Researcher: The target is a SpoIIAA-like protein from Alteromonadaceae: MNSILASYKISLGTLNALTHDIAEVIADEGIEIDLDMVHEYHQCLKQHFTSPCSVLVNKKNTYTYTFDAQLTIGTSEQIKSLAIVTYNHATEITAKNLANFPRTKSWDTQFFTDRQSAIDWLIQRQSQAD

The starting antibody Fv, with each chain numbered sequentially, is: VH: EVQLQQSGPELVKPGASVKMSCKASGYNFTDYFMHWVKQKPGQGLEWIGYIDPENGYTKYNEKFKGKATLTSDKSSSTAYMELSSLTSEDSAVYYCARLTNEYYWGQGTLVTVSA VL: DIVMTQSPATLSVTPGDRVSLSCRASQSIINNLHWYRQKSHESPRLLIKYASTLESGIPSRFSGSGSGSDFTLSINSVEPEDVGVYYCQNDNVGILTFGSGTKLEIK

Folding the sequences together gives this model.
């Protein structure tokens, strides 16, 4: 059971407030996420969530990224941990390949096939000191 | 305890510029946007813009582009707003505010533009 | 751009009255609507966040309701200290929009 405190419509999809420091992002079906959309998403996080915050990436829809967006999404200093929820094997493989892409920021990332398990993990991560 | 302490009142002449400050204490300054809001005497609240103190990014209400300039200084935890080419329409109280999670408002800075 | 329309502009009441203040958004904002009270010569004070969540330290006679585009602030039994101007406010990805305000007066 997960109440949503607030919901924000942004260009790439929907950002839900699960708690004051845990967000859920759901990208729209068929969208190509570009860099402007990534900046808007990070700005929405900063306006509405405490720092640091953690994000549940709920991959219920199918979408793509431009190259620049792929490199930039999730690199905000505000973001502590990412829980990535996938609902099929192909999406899981694609998401794991993206997460393994070398970047300058090391992420605390975990994969789930169950949304509630992802939320429980994020709650634990937010209660732990860095 | 979180506080937003704004600089004192300003009496200025038309055509001049004024720069006011908002010093934040009690929280990590770079974690949150700093918003600025205008209120003319007896009138409502009007959003001017925000600054992200982490990286200096600003977003302005279109009405205030060219009028207001937002800056900040991480080392002193202070946000600034400069108003240029002052007219009587700029006479107002100006607030800084943190409006994320827990909401905090400064006490306001009164600007009076008088010939 | 989102426009916030408040009504009435002025409300004159007697202590003990139950009052309701209206705020309408030009498009759906779901529950991203906050209520403030501003007393003379003071900064705005947050009363309600996200349409219905009462802020800590605010008396329980205040309540908020509504979602989508129509919102109401209610004061169950008005007290003389409730005099002031009430503003609704929406936040659209850091872009803030305020209503024009409802002035509450005691007869």
């Amino acid at each position: 059971m997960n109440s949503i405190l607030a919901s924000y419509k942004i260009s790439l999809g929907t950002l839900n407030a699960l708690t004051h420091d845990i967000a859920e992002v759901i990208a729209d079906e068929g969208i190509e996420i570009d860099l402007d959309m990534v900046h808007e998403y990070h700005q929405c996080l900063k306006q509405h969530f405490t720092s640091p915050c953690s994000v549940l990436v709920n991959k219920k829809n199918t979408y793509t990224y431009t190259f620049d967006a792929q490199l930039t999404i999730g690199t905000s200093e505000q973001i502590k941990s990412l829980a990535i929820v996938t609902y099929n094997h192909a999406t899981e493989i694609t998401a794991k390949n993206l997460a393994n892409f070398p970047r300058t920021k090391s992420w605390d990332t975990q994969f789930f096939t169950d949304r509630q398990s992802a939320i429980d993990w994020l709650i634990q991560r937010q209660s732990q000191a860095d | 305890e979180v506080q937003l302490q704004q600089s004192g009142p300003e009496l200025v002449k038309p055509g001049a510029s004024v720069k006011m400050s908002c010093k934040a204490s009690g929280y990590n300054f770079t974690d949150y946007f700093m918003h600025w809001v205008k209120q003319k005497p007896g009138q409502g609240l009007e959003w001017i813009g925000y600054i992200d103190p982490e990286n200096g990014y600003t977003k302005y209400n279109e009405k205030f582009k060219g009028k207001a300039t937002l800056t900040s200084d991480k080392s002193s935890s202070t946000a600034y707003m400069e108003l240029s080419s002052l007219t009587s329409e700029d006479s107002a109280v100006y607030y800084c505010a943190r409006l994320t999670n827990e909401y905090y408002w400064g006490q306001g800075t009164l600007v009076t533009v008088s010939a | 751009d989102i426009v916030m329309t408040q009504s009435p502009a002025t409300l004159s009441v007697t202590p003990g009255d139950r009052v309701s203040l209206s705020c309408r958004a030009s498009q759906s904002i779901i529950n991203n609507l906050h209520w403030y009270r501003q007393k003379s010569h003071e900064s705005p004070r947050l009363l309600i966040k996200y349409a219905s969540t009462l802020e800590s330290g605010i008396p329980s006679r205040f309540s908020g309701s509504g979602s989508g585009s129509d919102f109401t602030l209610s004061i169950n039994s008005v007290e003389p200290e409730d005099v002031g101007v009430y503003y609704c406010q929406n936040d659209n990805v850091g872009i803030l929009t305020f209503g024009s305000g409802t002035k509450l007066e005691i007869k």

Modeller: The structures and effects on binding are a model's predictions, presumably sensible guesses, but not measurements.

Researcher: What does heavy D52E, in CDR-H2, do?

Modeller: It gives a large predicted loss against the starting design, our reference. Heavy Asp52 lies against target Lys46 and forms a salt bridge with it. Glutamate keeps the charge, yet the antibody can no longer be placed reliably, suggesting that side-chain length matters too.

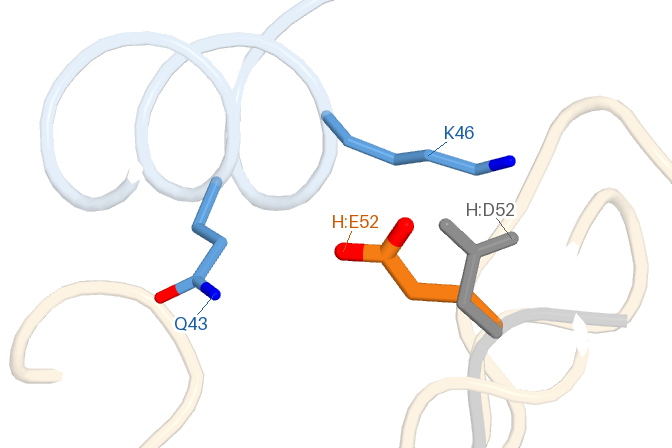
Heavy D52E laid onto the reference pose by target Gln43 and Lys46, with the old side chain gray, the new one orange and target residues blue. These views use one predicted model apiece and draw its polar contacts as dashes; a bond that most other predictions lack is treated as absent in the text.

Researcher: And heavy T100N, in CDR-H3?

Modeller: Predicted binding is about the same, so threonine stays. It rests against target Gln47 and His48 and hydrogen-bonds to the Gln47 backbone. Asparagine bonds to the backbone of target Lys46, Gln47 and Phe49, perhaps offsetting the packing it gives up.

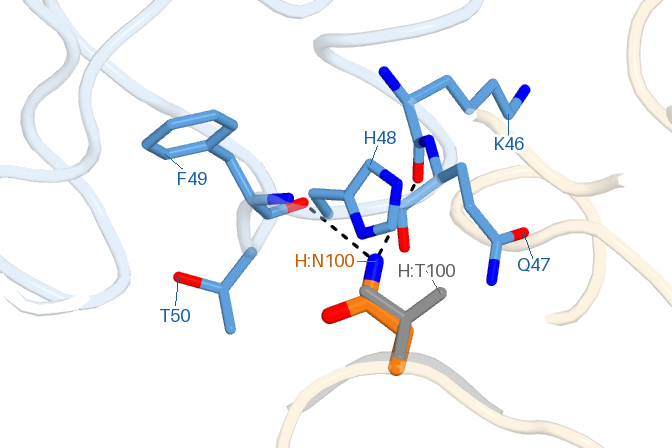
Heavy T100N with target residues Lys46 through Thr50.

Researcher: What about light D91E, in CDR-L3?

Modeller: That variant is a far poorer predicted binder. Light Asp91 hydrogen-bonds to target Gln47 and fits against it and His48. With glutamate the binding arrangement is uncertain; the extra methylene may not fit.

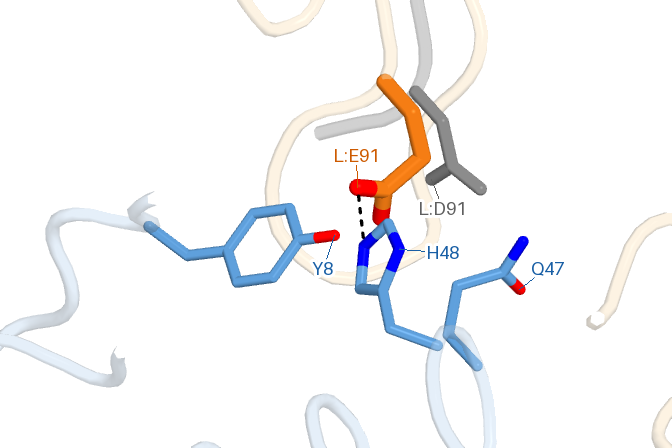
Light D91E with target Tyr8, Gln47 and His48.

Researcher: How does heavy D52P fare?

Modeller: It is expected to reduce affinity sharply, and no dependable pose emerges. Proline cannot form the salt bridge to target Lys46, and its ring may also distort the loop.

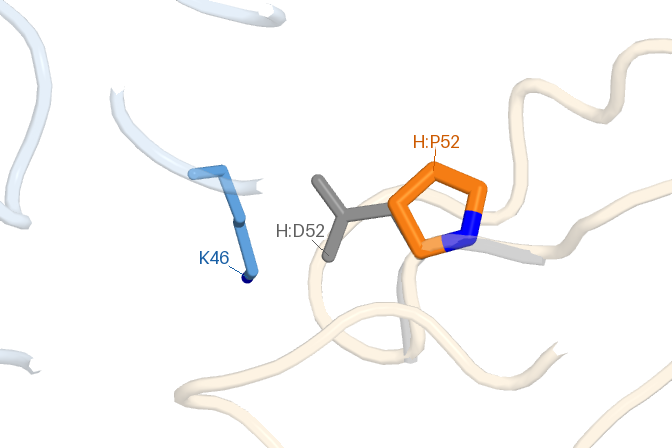
Heavy D52P laid onto the reference pose by target Lys46.

Researcher: What happens with heavy L99M, in CDR-H3?

Modeller: Expected affinity hardly moves, and leucine is retained. Both residues hydrogen-bond to target Gln47 through their own backbone, which probably explains why the swap matters little.

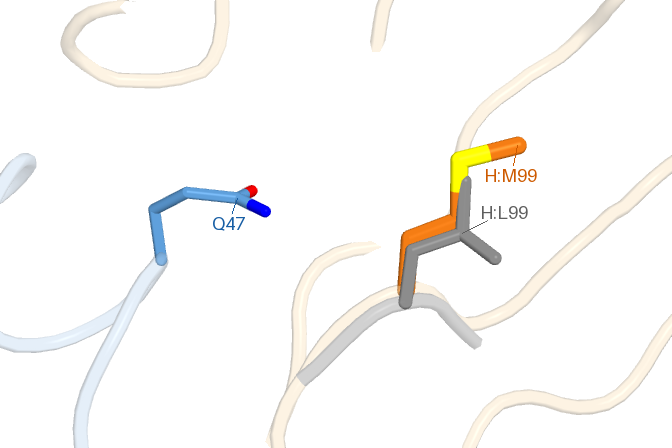
Heavy L99M with target Gln47.

Researcher: And light V93T, in CDR-L3?

Modeller: There is no clear predicted gain or loss, so valine remains. It touches target Gln43 and Cys44, whereas threonine meets Glu40. Light Tyr50 and the backbones of light Asp91 and Asn92 gain hydrogen bonds to target His48, while Asp91 stops packing against target Gln47. These changes seem to cancel.

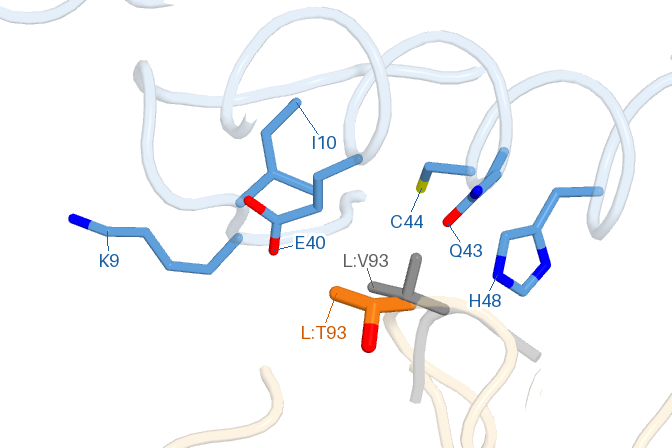
Light V93T with target Glu40, Gln43, Cys44 and His48 among the residues drawn.

Researcher: What does heavy F33N do in CDR-H1?

Modeller: By the model, it is about as likely to bind, and the reference stands. The ring of heavy Phe33 covers target Gln43, Lys46 and Gln47. Asparagine instead hydrogen-bonds to Gln43, as heavy Asp52 now does too, so polar contacts apparently compensate for lost packing.

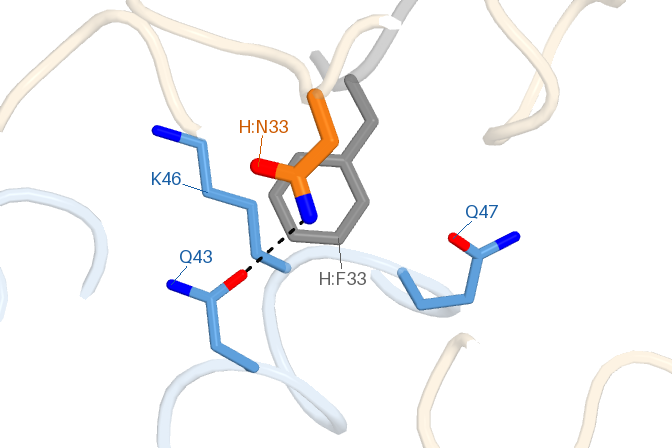
Heavy F33N with target Gln43, Lys46 and Gln47.

Researcher: And next door, heavy Y32V?

Modeller: It is predicted to diminish binding greatly. Heavy Tyr32 leans on target Thr50, while valine only grazes target Lys46. Light Tyr50 also loses its packing against target Tyr8, so the smaller side chain may unsettle the wider interface.

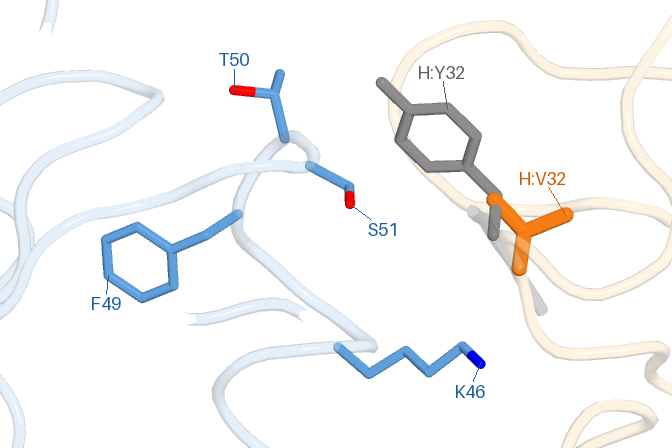
Heavy Y32V with target Lys46, Phe49, Thr50 and Ser51.

Researcher: What about heavy D52G?

Modeller: The predicted loss is large, with no trustworthy placement. Glycine removes the carboxylate that pairs with target Lys46. Taken with glutamate and proline, this suggests that the position needs both aspartate's charge and its short reach.

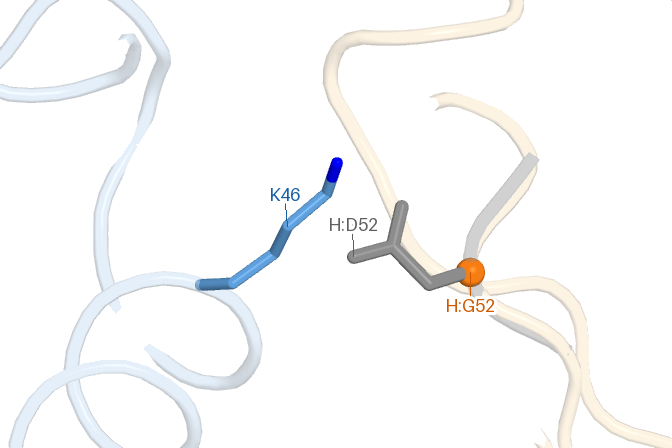
Heavy D52G laid onto the reference pose by target Lys46.

Researcher: How does light D91S compare?

Modeller: It is a poorer predicted binder. Serine's backbone hydrogen-bonds to target His48, but aspartate's bond to Gln47 and its packing are gone. Light Asn32 gains a bond to the target Ser7 backbone, while heavy Phe33 loses contact with target Gln43. Shortening this side chain seems less harmful than lengthening it.

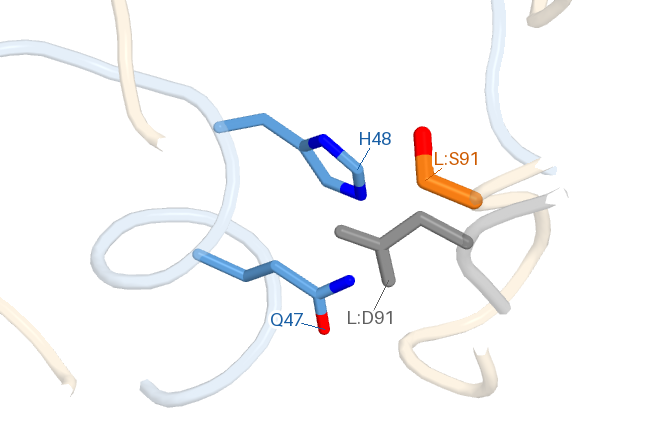
Light D91S with target Gln47 and His48.

Researcher: And heavy Y57T, in CDR-H2?

Modeller: The model makes it much less likely to bind. Heavy Tyr57 both packs against and hydrogen-bonds to target Gln43. Threonine keeps a hydroxyl but probably cannot reach as far, though its pose is too uncertain to tell.

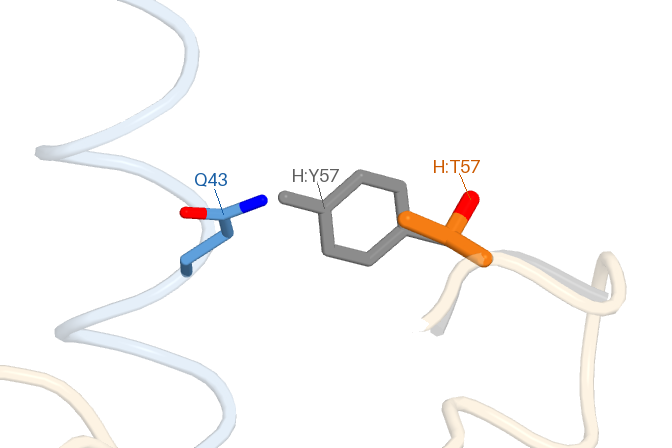
Heavy Y57T with target Gln43.

Researcher: What comes of heavy Y32L?

Modeller: A steep predicted loss, without a convincing modelled complex. Since neither leucine nor valine can replace tyrosine beside target Thr50, hydrophobicity alone appears insufficient; the ring or its hydroxyl may be needed.

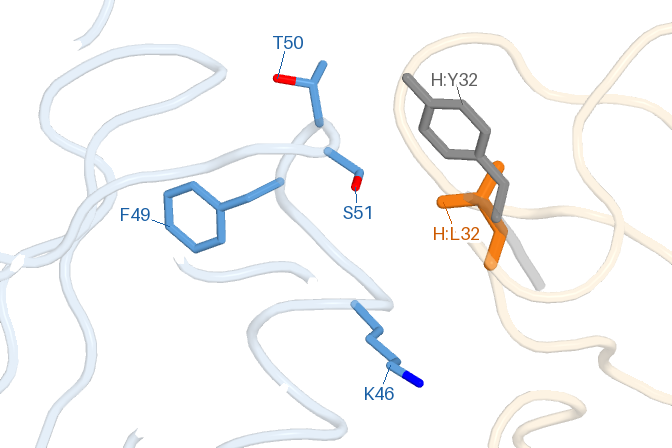
Heavy Y32L with target Lys46, Phe49, Thr50 and Ser51.

Researcher: What about light N32F, in CDR-L1?

Modeller: This substitution is expected to reduce affinity severely. Light Asn32 sits against target Tyr8. Aromatic rings can stack, but here the model cannot settle on a pose, possibly because phenylalanine is too bulky.

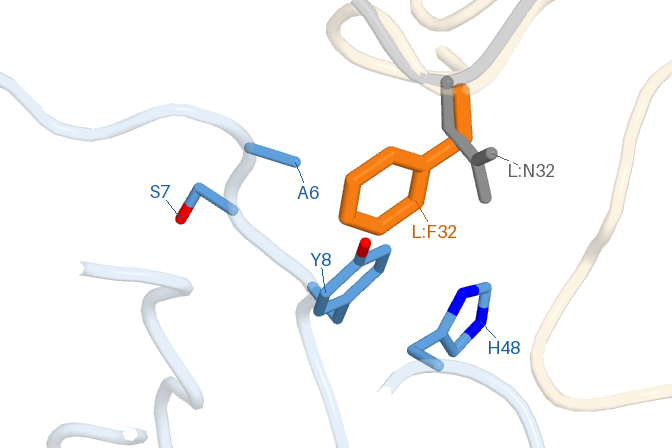
Light N32F laid onto the reference pose by target Ala6, Ser7, Tyr8 and His48.

Researcher: And light I30N, in the same loop?

Modeller: It is a better predicted binder and becomes the reference. Isoleucine simply rests on target Ser7, whereas asparagine hydrogen-bonds to that residue's backbone. An amide suits an available backbone group on a strand, which may outweigh light Asp91 losing its packing against target Gln47.

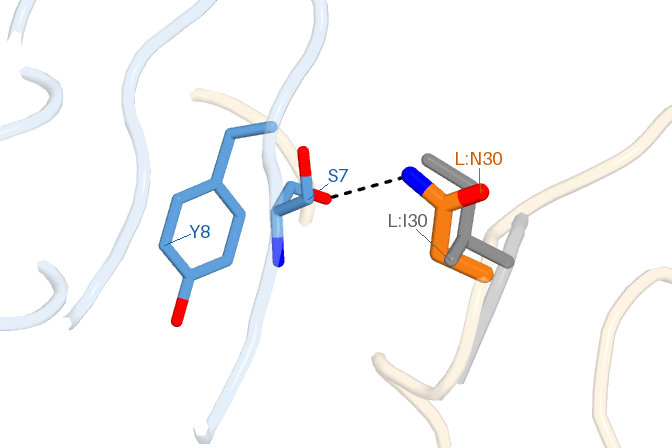
Light I30N with target Ser7 and Tyr8.

Researcher: What does heavy H35Y, in CDR-H1, do on that background?

Modeller: It is predicted to diminish binding drastically, so histidine stays. Heavy His35 hydrogen-bonds to target Gln47. The larger tyrosine may crowd that spot, although there is no reliable structure to show it.

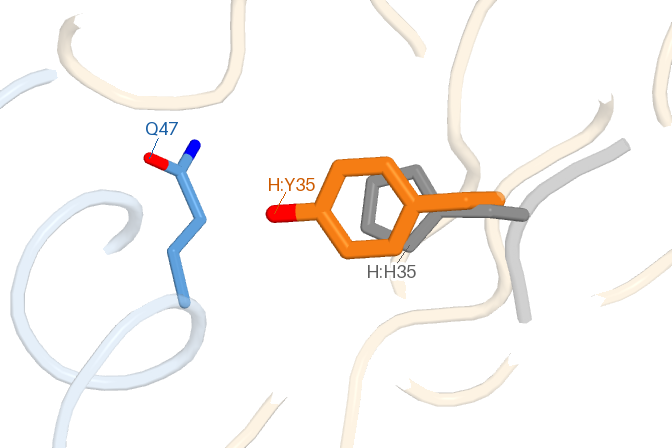
Heavy H35Y with target Gln47.

Researcher: How about light G94S, in CDR-L3?

Modeller: That brings a predicted gain and joins light I30N in the reference. Glycine only brushes target Gln47 and His48, while serine nestles against Gln43 and Gln47. The light Val93 backbone also gains a hydrogen bond to target His48. A small side chain may fill spare room and steady the loop.

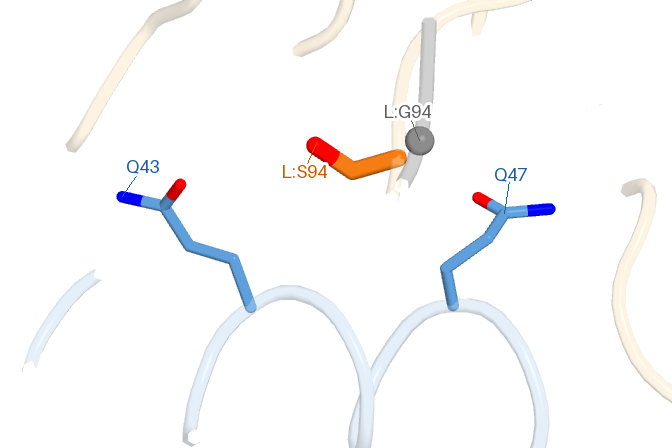
Light G94S with target Gln43 and Gln47.

Researcher: And heavy N101W, in CDR-H3?

Modeller: It is expected to enhance affinity and is carried forward. In the reference, heavy Asn101 lies against target Thr50; tryptophan spans both Thr50 and His20, plausibly because its broad ring covers more of these loops. Heavy Thr100 also adds a hydrogen bond to the target Lys46 backbone and packing against target Phe49.

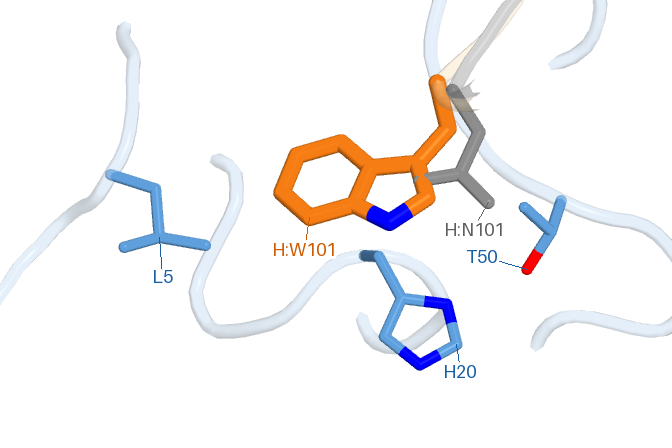
Heavy N101W with target Leu5, His20 and Thr50.

Researcher: Which design is best overall?

Modeller: The one combining light I30N, light G94S and heavy N101W, a far better predicted binder than the start, with a confidently modelled interface: VH: EVQLQQSGPELVKPGASVKMSCKASGYNFTDYFMHWVKQKPGQGLEWIGYIDPENGYTKYNEKFKGKATLTSDKSSSTAYMELSSLTSEDSAVYYCARLTWEYYWGQGTLVTVSA VL: DIVMTQSPATLSVTPGDRVSLSCRASQSINNNLHWYRQKSHESPRLLIKYASTLESGIPSRFSGSGSGSDFTLSINSVEPEDVGVYYCQNDNVSILTFGSGTKLEIK

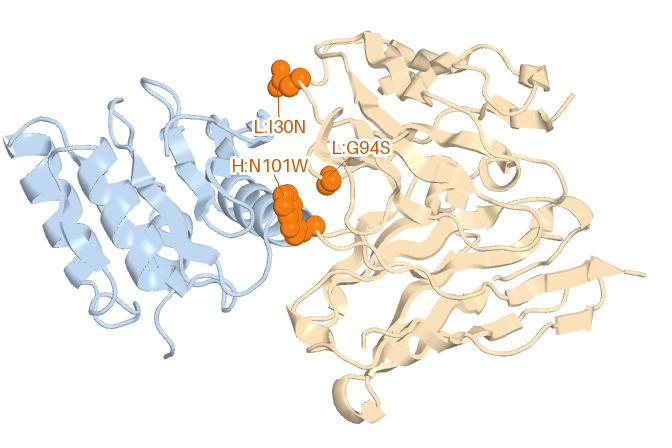
The final complex, with the target pale blue, the binder pale orange and side chains that differ from the start as orange spheres.

Researcher: So what does this target want from a binder?

Modeller: The predictions favor closely fitted polar partners along the target helix bearing Gln43, Lys46, Gln47 and His48. That means a short acid at heavy 52 for Lys46, histidine at heavy 35 for Gln47, tyrosine at heavy 57 for Gln43 and aspartate at light 91 beside His48. Serine is preferred to glycine at light 94, though its packing is not evident in the final complex, leaving the reason uncertain.

On the target loops around His20 and Thr50, they favor aromatics, namely heavy Tyr32 and Trp101. Along the target strand at Ser7 and Tyr8, they favor small amides, light Asn30 and Asn32. Heavy 33, 99 and 100 and light 93 each tolerate the alternative tried, without a predicted gain.

To preserve predicted binding, avoid lengthening or removing the acids at heavy 52 and light 91, replacing the tyrosines at heavy 32 and 57 with smaller residues, or putting bulkier rings at heavy 35 and light 32.